Mutating a minibinder against an archaeal formimidoyltetrahydrofolate cyclodeaminase

The starting design was a 63-residue helical minibinder that lay with its second and third helices against an archaeal formimidoyltetrahydrofolate cyclodeaminase, or possibly one domain of it. Every structure here, and every gain, loss or tie in binding, was computed rather than measured.

Target sequence: MGPKGGLSMSWIDMKMIDFQASLASRAATPGGGTVSAVALGQSAALVAMVTELTIGNDKWREGWEISKSAKIKADHVMLQTNDLADDDSKAFDQVMGAFKLPKSNDIEMAARRESIRQATLEAAEVPYKTATLAIELLKEILPLSEYCNANAISDVGVATLLATAGCKGALFNVEINLNSLPVELGQDMRSNIPYISEECRAISKEIMHIVKSRL

Starting binder: MSPEERLIQAFIDKLREELRQMKAAGSSEDEIIAHAIQELMAFAQRNPVDDTLDQYADRAFAD

Folding the sequences together gives this model.
Amino acid sequence: MGPKGGLSMSWIDMKMIDFQASLASRAATPGGGTVSAVALGQSAALVAMVTELTIGNDKWREGWEISKSAKIKADHVMLQTNDLADDDSKAFDQVMGAFKLPKSNDIEMAARRESIRQATLEAAEVPYKTATLAIELLKEILPLSEYCNANAISDVGVATLLATAGCKGALFNVEINLNSLPVELGQDMRSNIPYISEECRAISKEIMHIVKSRL
Amino acid sequence: MSPEERLIQAFIDKLREELRQMKAAGSSEDEIIAHAIQELMAFAQRNPVDDTLDQYADRAFAD
Repeated sequence: MGPKGGLSMSWIDMKMIDFQASLASRAATPGGGTVSAVALGQSAALVAMVTELTIGNDKWREGWEISKSAKIKADHVMLQTNDLADDDSKAFDQVMGAFKLPKSNDIEMAARRESIRQATLEAAEVPYKTATLAIELLKEILPLSEYCNANAISDVGVATLLATAGCKGALFNVEINLNSLPVELGQDMRSNIPYISEECRAISKEIMHIVKSRL
Repeated sequence: MSPEERLIQAFIDKLREELRQMKAAGSSEDEIIAHAIQELMAFAQRNPVDDTLDQYADRAFAD
């Protein structure tokens, strides 16, 4: 049962302690895909905080334009991840719904199989978007790490770790869904996964090198 | 039967028994289906075969 439980509420609307209790439970949702989206949203919030500590501070004037760009991306990512956390649970519920479809004859069995394939493919698209948003955020964090207010450099490091975890965690969920589908389905996502994974690793490594040099 | 087909059939037989046990223990339909989905997806991860989640679902929930 997701956060909506017959009411129009989002995971992000829960008290944090209640969300953690739901995550720690036996319930099928929320799970790793939801947590990956939440982690990315918290990374974006830290990026926004770093930009607020940089913009308008004359000591860090060289970082103002980079920070304005990072703030725009961070605000977008935060908004999207609220939806993606919920969409992850909805996608699992749609797979469950497909499993419940009738199977009493060959026509019904064929329709059920197609519905399971479609719901599972759509379930992969949710964490795929989380992973690509994580890359977009990391690309803004890189120059921010060099030019931000030095007092916030450790927060840049934490934001990088959270975005990396969000990206890699989301890719696990993309692969789980795609590996249960015929190979001809989801080819665009399948072809991009190795590149997203390598880009995440490379950008994160470069950011952490800069962070360590400024600690 | 091929070794691959034997492996798949053994997994399906075990899963069907697990689902029967859950039903007997009073688990809800949603709990049973969620467990089945999770086990089927985990099996697909470990065993790169031509069969897919929908094909496994047909076999696991067959009468």

Binder helix 2 set Ile33, Ala34, Ile37 and Leu40 against a hydrophobic helical face made of the target's Phe92, Val95, Met96 and Phe99. Leu53, Ala57 and Phe61 from helix 3 also gathered around Phe99. The binder's Met41, Ala44, Gln45 and Thr52 met a second target stretch, from Ile176 to Pro182. Three binder aspartates made salt bridges: Asp30 to Lys100, Asp54 to Arg117, and Asp58 to Arg112 and Arg113. All mutations below are in the binder, and "the parent" means the best design at that point.

The Arg6Lys/Leu40Tyr/Ala44Lys variant was set against the starting design, and its predicted binding was far inferior. Arg6, in helix 1, had made no steady contact, whereas Leu40 had rested on the target's Phe99 and Ala44 on its Ser180. The variant had no reliable docked position. Two larger side chains may have crowded the interface, but the mutations could not be judged separately. It was dropped.

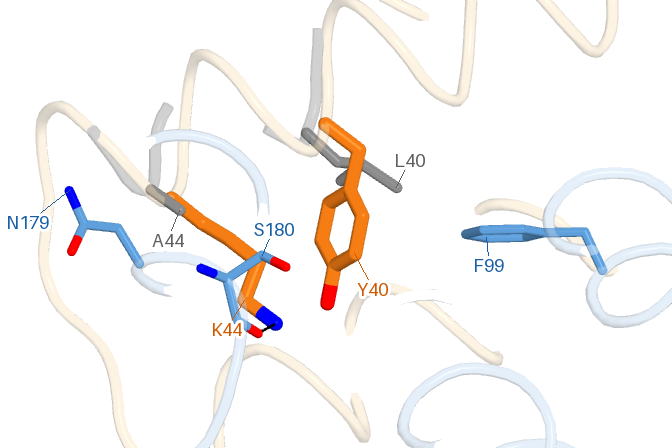
Ala44Lys and Leu40Tyr near target Phe99, Asn179 and Ser180, with old side chains gray, new ones orange and target residues blue. Each close-up shows one of several predicted models, with close polar atoms joined by dashes; the text goes by what most predictions agree on, which may be fewer bonds.

The takeaway for Ile33Val/Asp58Ala/Phe61Leu was that modelled binding deteriorated, with no trustworthy complex to inspect. Ile33 had covered the target's Met96, Phe99 and Lys100, Phe61 had leaned on Phe99, and Asp58 had paired with two arginines. All three replacements were smaller, so lost hydrophobic surface and a lost charge were both plausible causes. The starting design stayed.

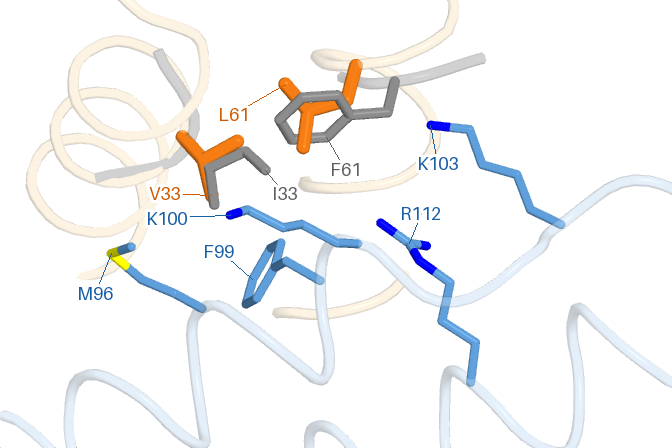
Ile33Val and Phe61Leu near target Met96, Phe99, Lys100, Lys103 and Arg112.

Next came the binder carrying Gln38Phe, which was predicted to outperform the parent. Gln38, in helix 2, had only grazed Ala28 in a target loop, and the phenylalanine made no consistent target contact in this model. The contacts therefore did not explain the gain, although it belonged to this one mutation. This variant became the parent.

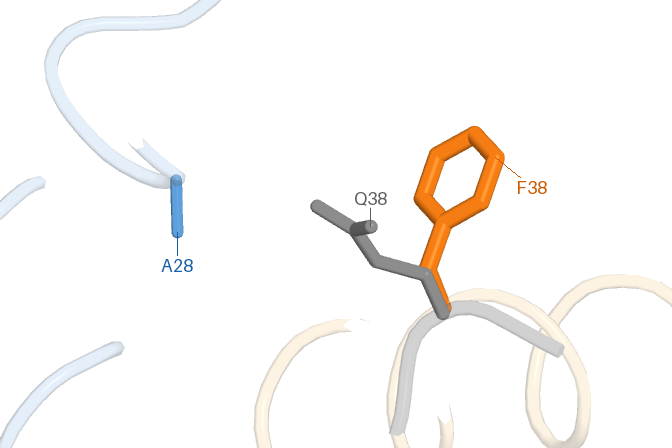
Gln38Phe beside target Ala28.

Predicted binding after Glu29Asp/Ile33Met/Leu40Glu was sharply reduced, and the binder could not be placed with confidence. Glu29 had just brushed the target's Lys100, while Ile33 and Leu40 had both touched Phe99. Putting a carboxylate against that aromatic ring probably carried a cost for stripping away its water, though the flexible methionine at 33 could also have contributed. None was kept.

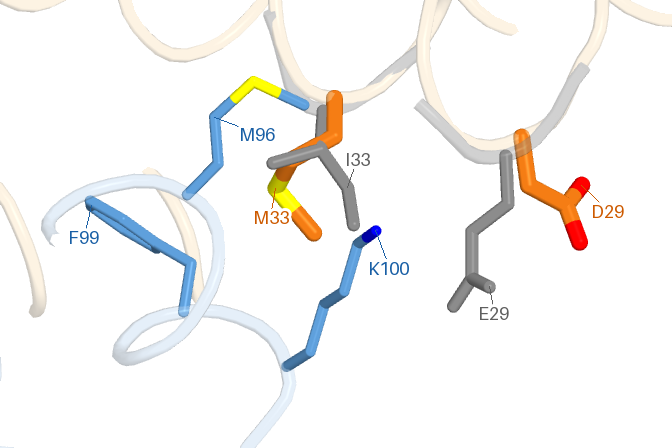
Ile33Met and Glu29Asp near target Met96, Phe99 and Lys100.

Compared with the parent, Thr52Asn/Ala57Val/Asp58Glu was computed to bind much more weakly and was discarded. Thr52, in the loop before helix 3, had lain against the target's Leu181 and Pro182, and Ala57 against Phe99. No dependable pose emerged. Glutamate preserved the charge at 58 but lengthened its reach, asparagine made 52 more polar, and valine added branched bulk that helices tend to dislike. Any of these could have mattered.

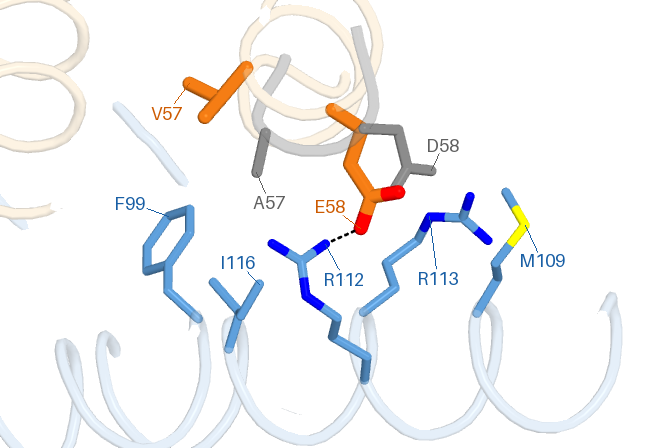
Asp58Glu and Ala57Val near target Phe99, Arg112, Arg113 and Ile116.

For Leu40Tyr/Asp58Met/Phe61Trp, the upshot was a steep fall in predicted binding. The model did not settle on a bound arrangement, and the parent stood. Two side chains that had touched the target's Phe99 grew larger, while methionine removed the charge facing Arg112 and Arg113. Crowding and lost salt bridges seemed likely, in unknown proportions.

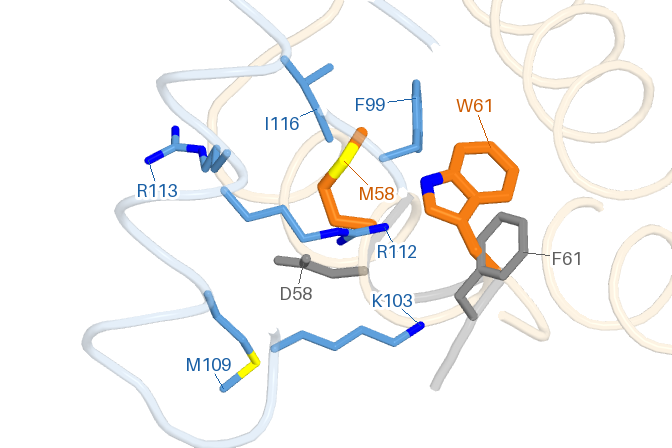
Asp58Met and Phe61Trp near target Phe99, Lys103, Arg112 and Arg113.

The binder carrying Asp54Glu/Asp58Glu fell far short of the parent in modelled binding and was not kept. Asp54 had bridged to the target's Arg117 and packed against Arg113 and Ile116, and Asp58 had bridged to Arg112 and Arg113. Each mutation added just one methylene and left the charge intact, yet no convincing pose remained. This suggested that at least one of these positions needed aspartate's short reach as well as its charge.

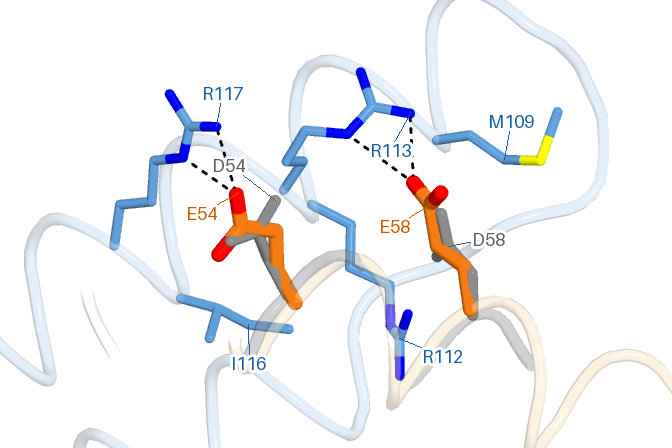
Asp54Glu and Asp58Glu near target Arg112, Arg113, Ile116 and Arg117.

After Met41Ser/Thr52Asp/Asp58Tyr, expected binding was greatly reduced, and the docking was too uncertain to interpret. Serine was probably too short to replace Met41 against the target's Ile176. Aspartate brought a charge to a position that had faced nonpolar Leu181 and Pro182, and tyrosine took one away from the arginines. With three possible liabilities together, no single cause stood out. The parent was retained.

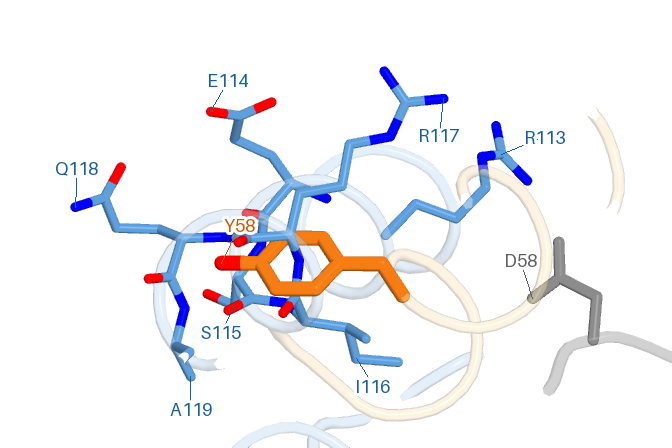
Asp58Tyr, with the variant laid onto the earlier design's pose, near target Arg113, Ile116 and Arg117.

When Met41His/Ala44Lys was set against the parent, their predicted binding was about the same. His41 kept methionine's contact with the target's Ile176 and added a hydrogen bond to Ser180. Lys44 lay along Asn179, which alanine had hardly reached. Elsewhere, binder Glu29 gained contact with Lys100, and binder Leu53 stopped packing against Ser180. The new contacts brought no net benefit, so the parent did not change.

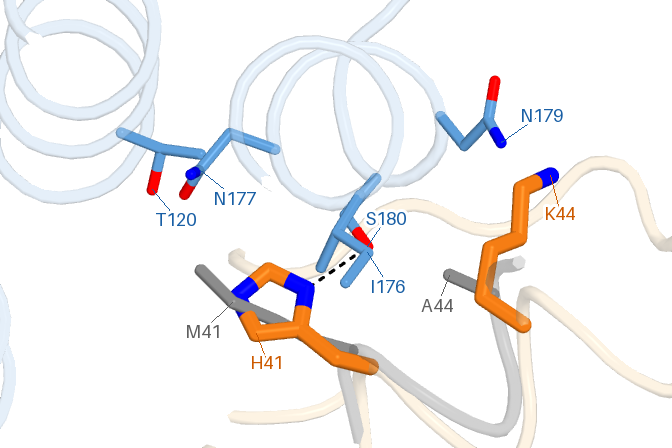
Met41His and Ala44Lys near target Ile176, Asn177, Asn179 and Ser180.

The takeaway for Ala34Tyr/Met41Tyr/Asp58Ser was that computed binding deteriorated badly, leaving no credible pose. In the parent, little Ala34 had fitted against the target's Phe92 and Met96, where a tyrosine may have lacked room. The variant also put a large ring in place of Met41 by Ile176 and gave up the Asp58 charge, so the blame could not be assigned. It was set aside.

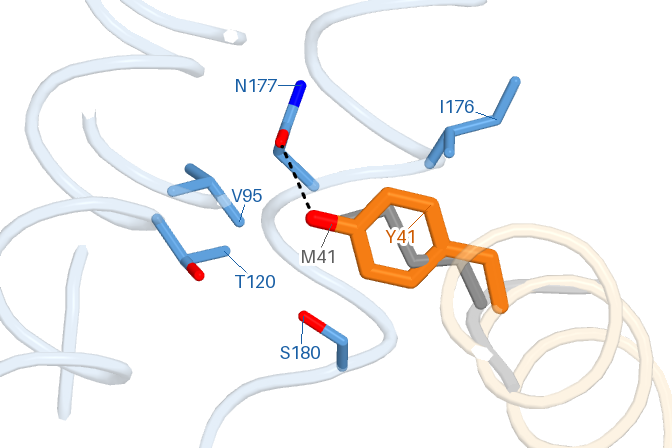
Met41Tyr near target Val95, Thr120, Ile176 and Ser180.

The binder carrying Ala44Lys alone roughly matched the parent in predicted binding. Alanine had only skimmed the target's Asn179 and Ser180, and lysine again packed along Asn179. This site apparently had room for a long, flexible side chain without rewarding it, which also made the lysine an unlikely sole cause of the first variant's loss. It was not adopted here.

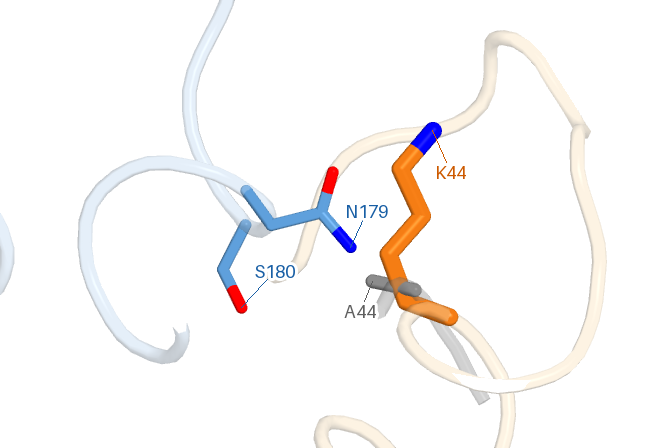
Ala44Lys beside target Asn179 and Ser180.

Modelled binding after Ile33Phe/Thr52Val/Leu53Met was much reduced, with no well-defined complex, and the parent stayed. Leu53 had touched the target's Phe99, Ile116 and Ser180 and made a backbone-to-backbone hydrogen bond with Ser180. All three replacements were hydrophobic, but they reshaped that anchor, its neighbour by Leu181 and Pro182, and the Ile33 contact with Met96 and Phe99. Shape seemed to matter along with greasiness.

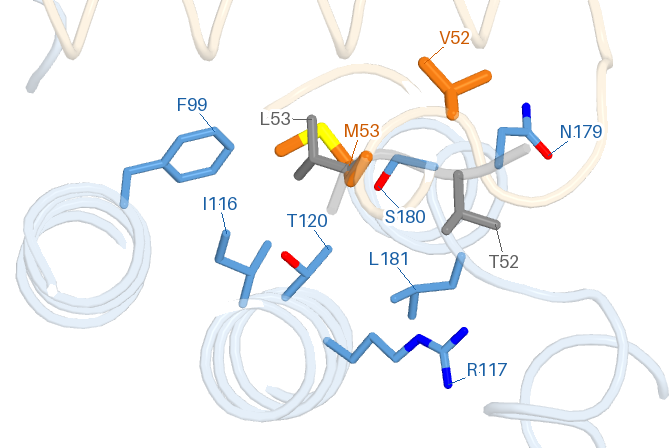
Leu53Met and Thr52Val near target Phe99, Ile116, Ser180 and Leu181.

The single mutation Leu40Tyr was compared with the parent, and its predicted binding was inferior. Leucine had rested on the target's Phe99, but tyrosine contacted Ser180 instead. Binder Ile37 also lost Val95 and Leu53 lost its packing on Ser180, while Glu29 picked up Lys100. The rigid ring apparently fitted poorly beside Phe99, which may have contributed to both earlier losses involving it. Leucine was retained.

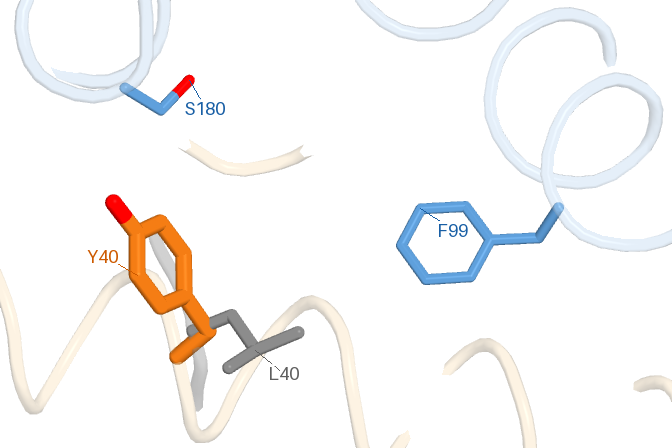
Leu40Tyr with target Phe99 and Ser180.

For Leu40Met/Met41Phe/Ala44Lys, the upshot was a large improvement in predicted binding. Met40 kept the contact with the target's Phe99, Phe41 covered Ser180 as well as Ile176, and Lys44 lay along Asn179. The binder's C-terminal end also engaged Lys103, through a backbone hydrogen bond from Phe61 and a salt bridge from Asp63. Glu29 again gained Lys100, and Leu53 again lost its packing on Ser180.

Since Ala44Lys alone had been neutral, the gain probably involved position 40, position 41 or the combination. Flexible methionine may have adapted to Phe99 where tyrosine could not. All three mutations went into the new parent.

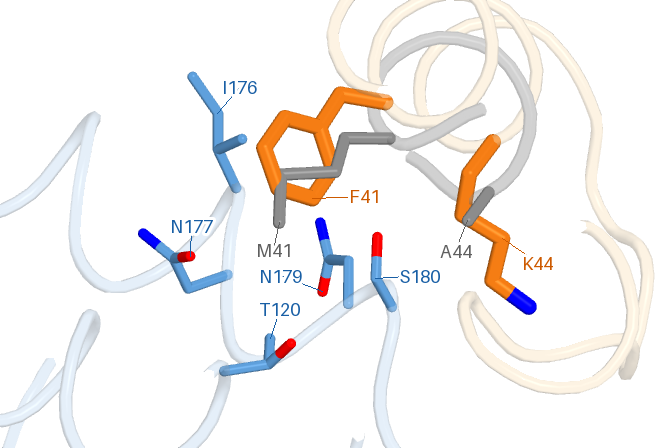
Met41Phe and Ala44Lys near target Thr120, Ile176, Asn179 and Ser180.

The binder carrying Phe38Ser/Leu53Tyr was predicted to underperform that parent by a wide margin, and it had no reliable pose. In the parent, Phe38 now packed against the target's Ala28 and Phe92, a surface serine could hardly cover. Tyrosine at 53 may have been too bulky between Phe99 and Ile116, perhaps disturbing the backbone bond to Ser180. Both mutations were dropped.

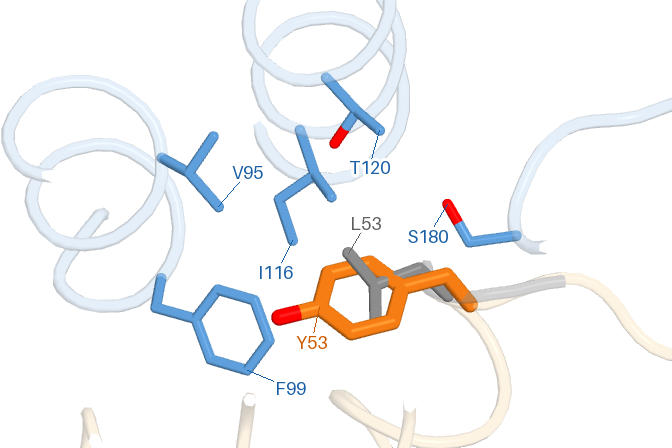
Leu53Tyr near target Val95, Phe99, Ile116, Thr120 and Ser180.

Predicted binding after Asp30Asn/Phe41His/Tyr56Met was improved. Asn30 replaced the salt bridge to the target's Lys100 with a hydrogen bond. His41 stayed against Ile176 and hydrogen-bonded to Ser180, plausibly suiting a spot that was part hydrophobic and part polar. Position 56, in helix 3, had no lasting target contact before or after. Histidine at 41 had earlier appeared in a neutral variant, so it could not simply be given the credit. All three were carried forward.

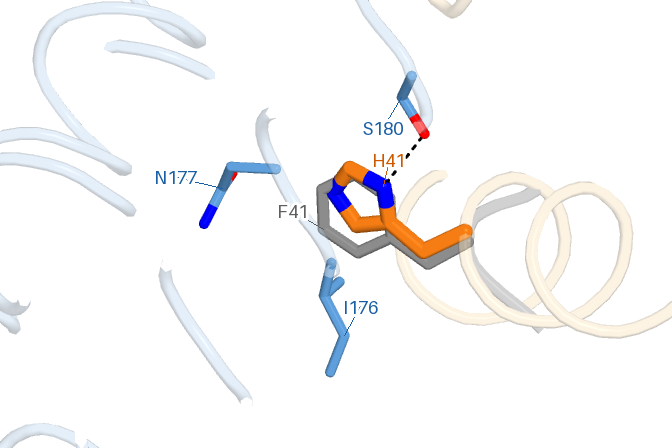
Phe41His near target Ile176, Asn177 and Ser180.

The His35Tyr/Asp51Leu variant was set against this parent, and its computed binding was superior. Neither position 35 in helix 2 nor position 51 in the following loop contacted the target steadily, with either old or new side chains. An effect on the binder's own fold was possible, but the contacts offered no explanation. Both mutations were kept.

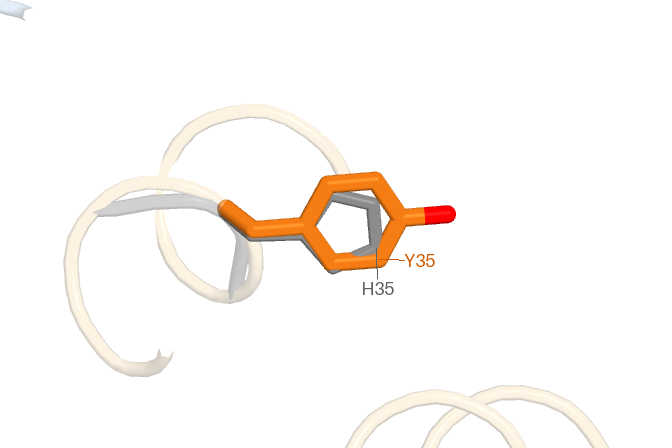
His35Tyr, with no target residue close enough to be drawn.

That variant was the best overall, with a confidently modelled interface and far better predicted binding than the start. It carried Asp30Asn/His35Tyr/Gln38Phe/Leu40Met/Met41His/Ala44Lys/Asp51Leu/Tyr56Met.

Final binder: MSPEERLIQAFIDKLREELRQMKAAGSSENEIIAYAIFEMHAFKQRNPVDLTLDQMADRAFAD

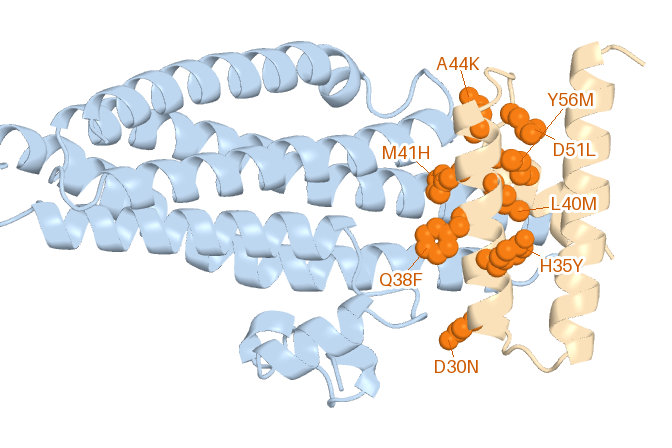
The whole final complex, target pale blue and binder pale orange, with side chains that differ from the start as orange spheres.

The predictions favored a close-fitting hydrophobic cluster around the target's Phe99, supplied by binder Ile33, Ile37, Met40, Leu53, Ala57 and Phe61, with Ala34 and Phe38 against Phe92. Position 40 accepted leucine or methionine, while tyrosine lowered predicted binding. By the target's Ile176 to Pro182 stretch, the better designs had phenylalanine or histidine at 41 and kept Gln45, Thr52 and the backbone bond from Leu53 to Ser180. Lysine at 44 was tolerated.

The models also favored keeping Asp54 and Asp58 opposite the target's Arg112, Arg113 and Arg117. Every variant that replaced Asp58 lost ground, though it was never mutated alone. The target's Lys100 could make do with a neutral hydrogen-bond partner, and its Lys103 paired with binder Asp63. The changes to avoid, judging mostly from combined mutations, were lengthening or neutralizing the two aspartates facing the arginines, placing a charge or a larger ring against Phe99, and reshaping Ile33, Thr52 or Leu53.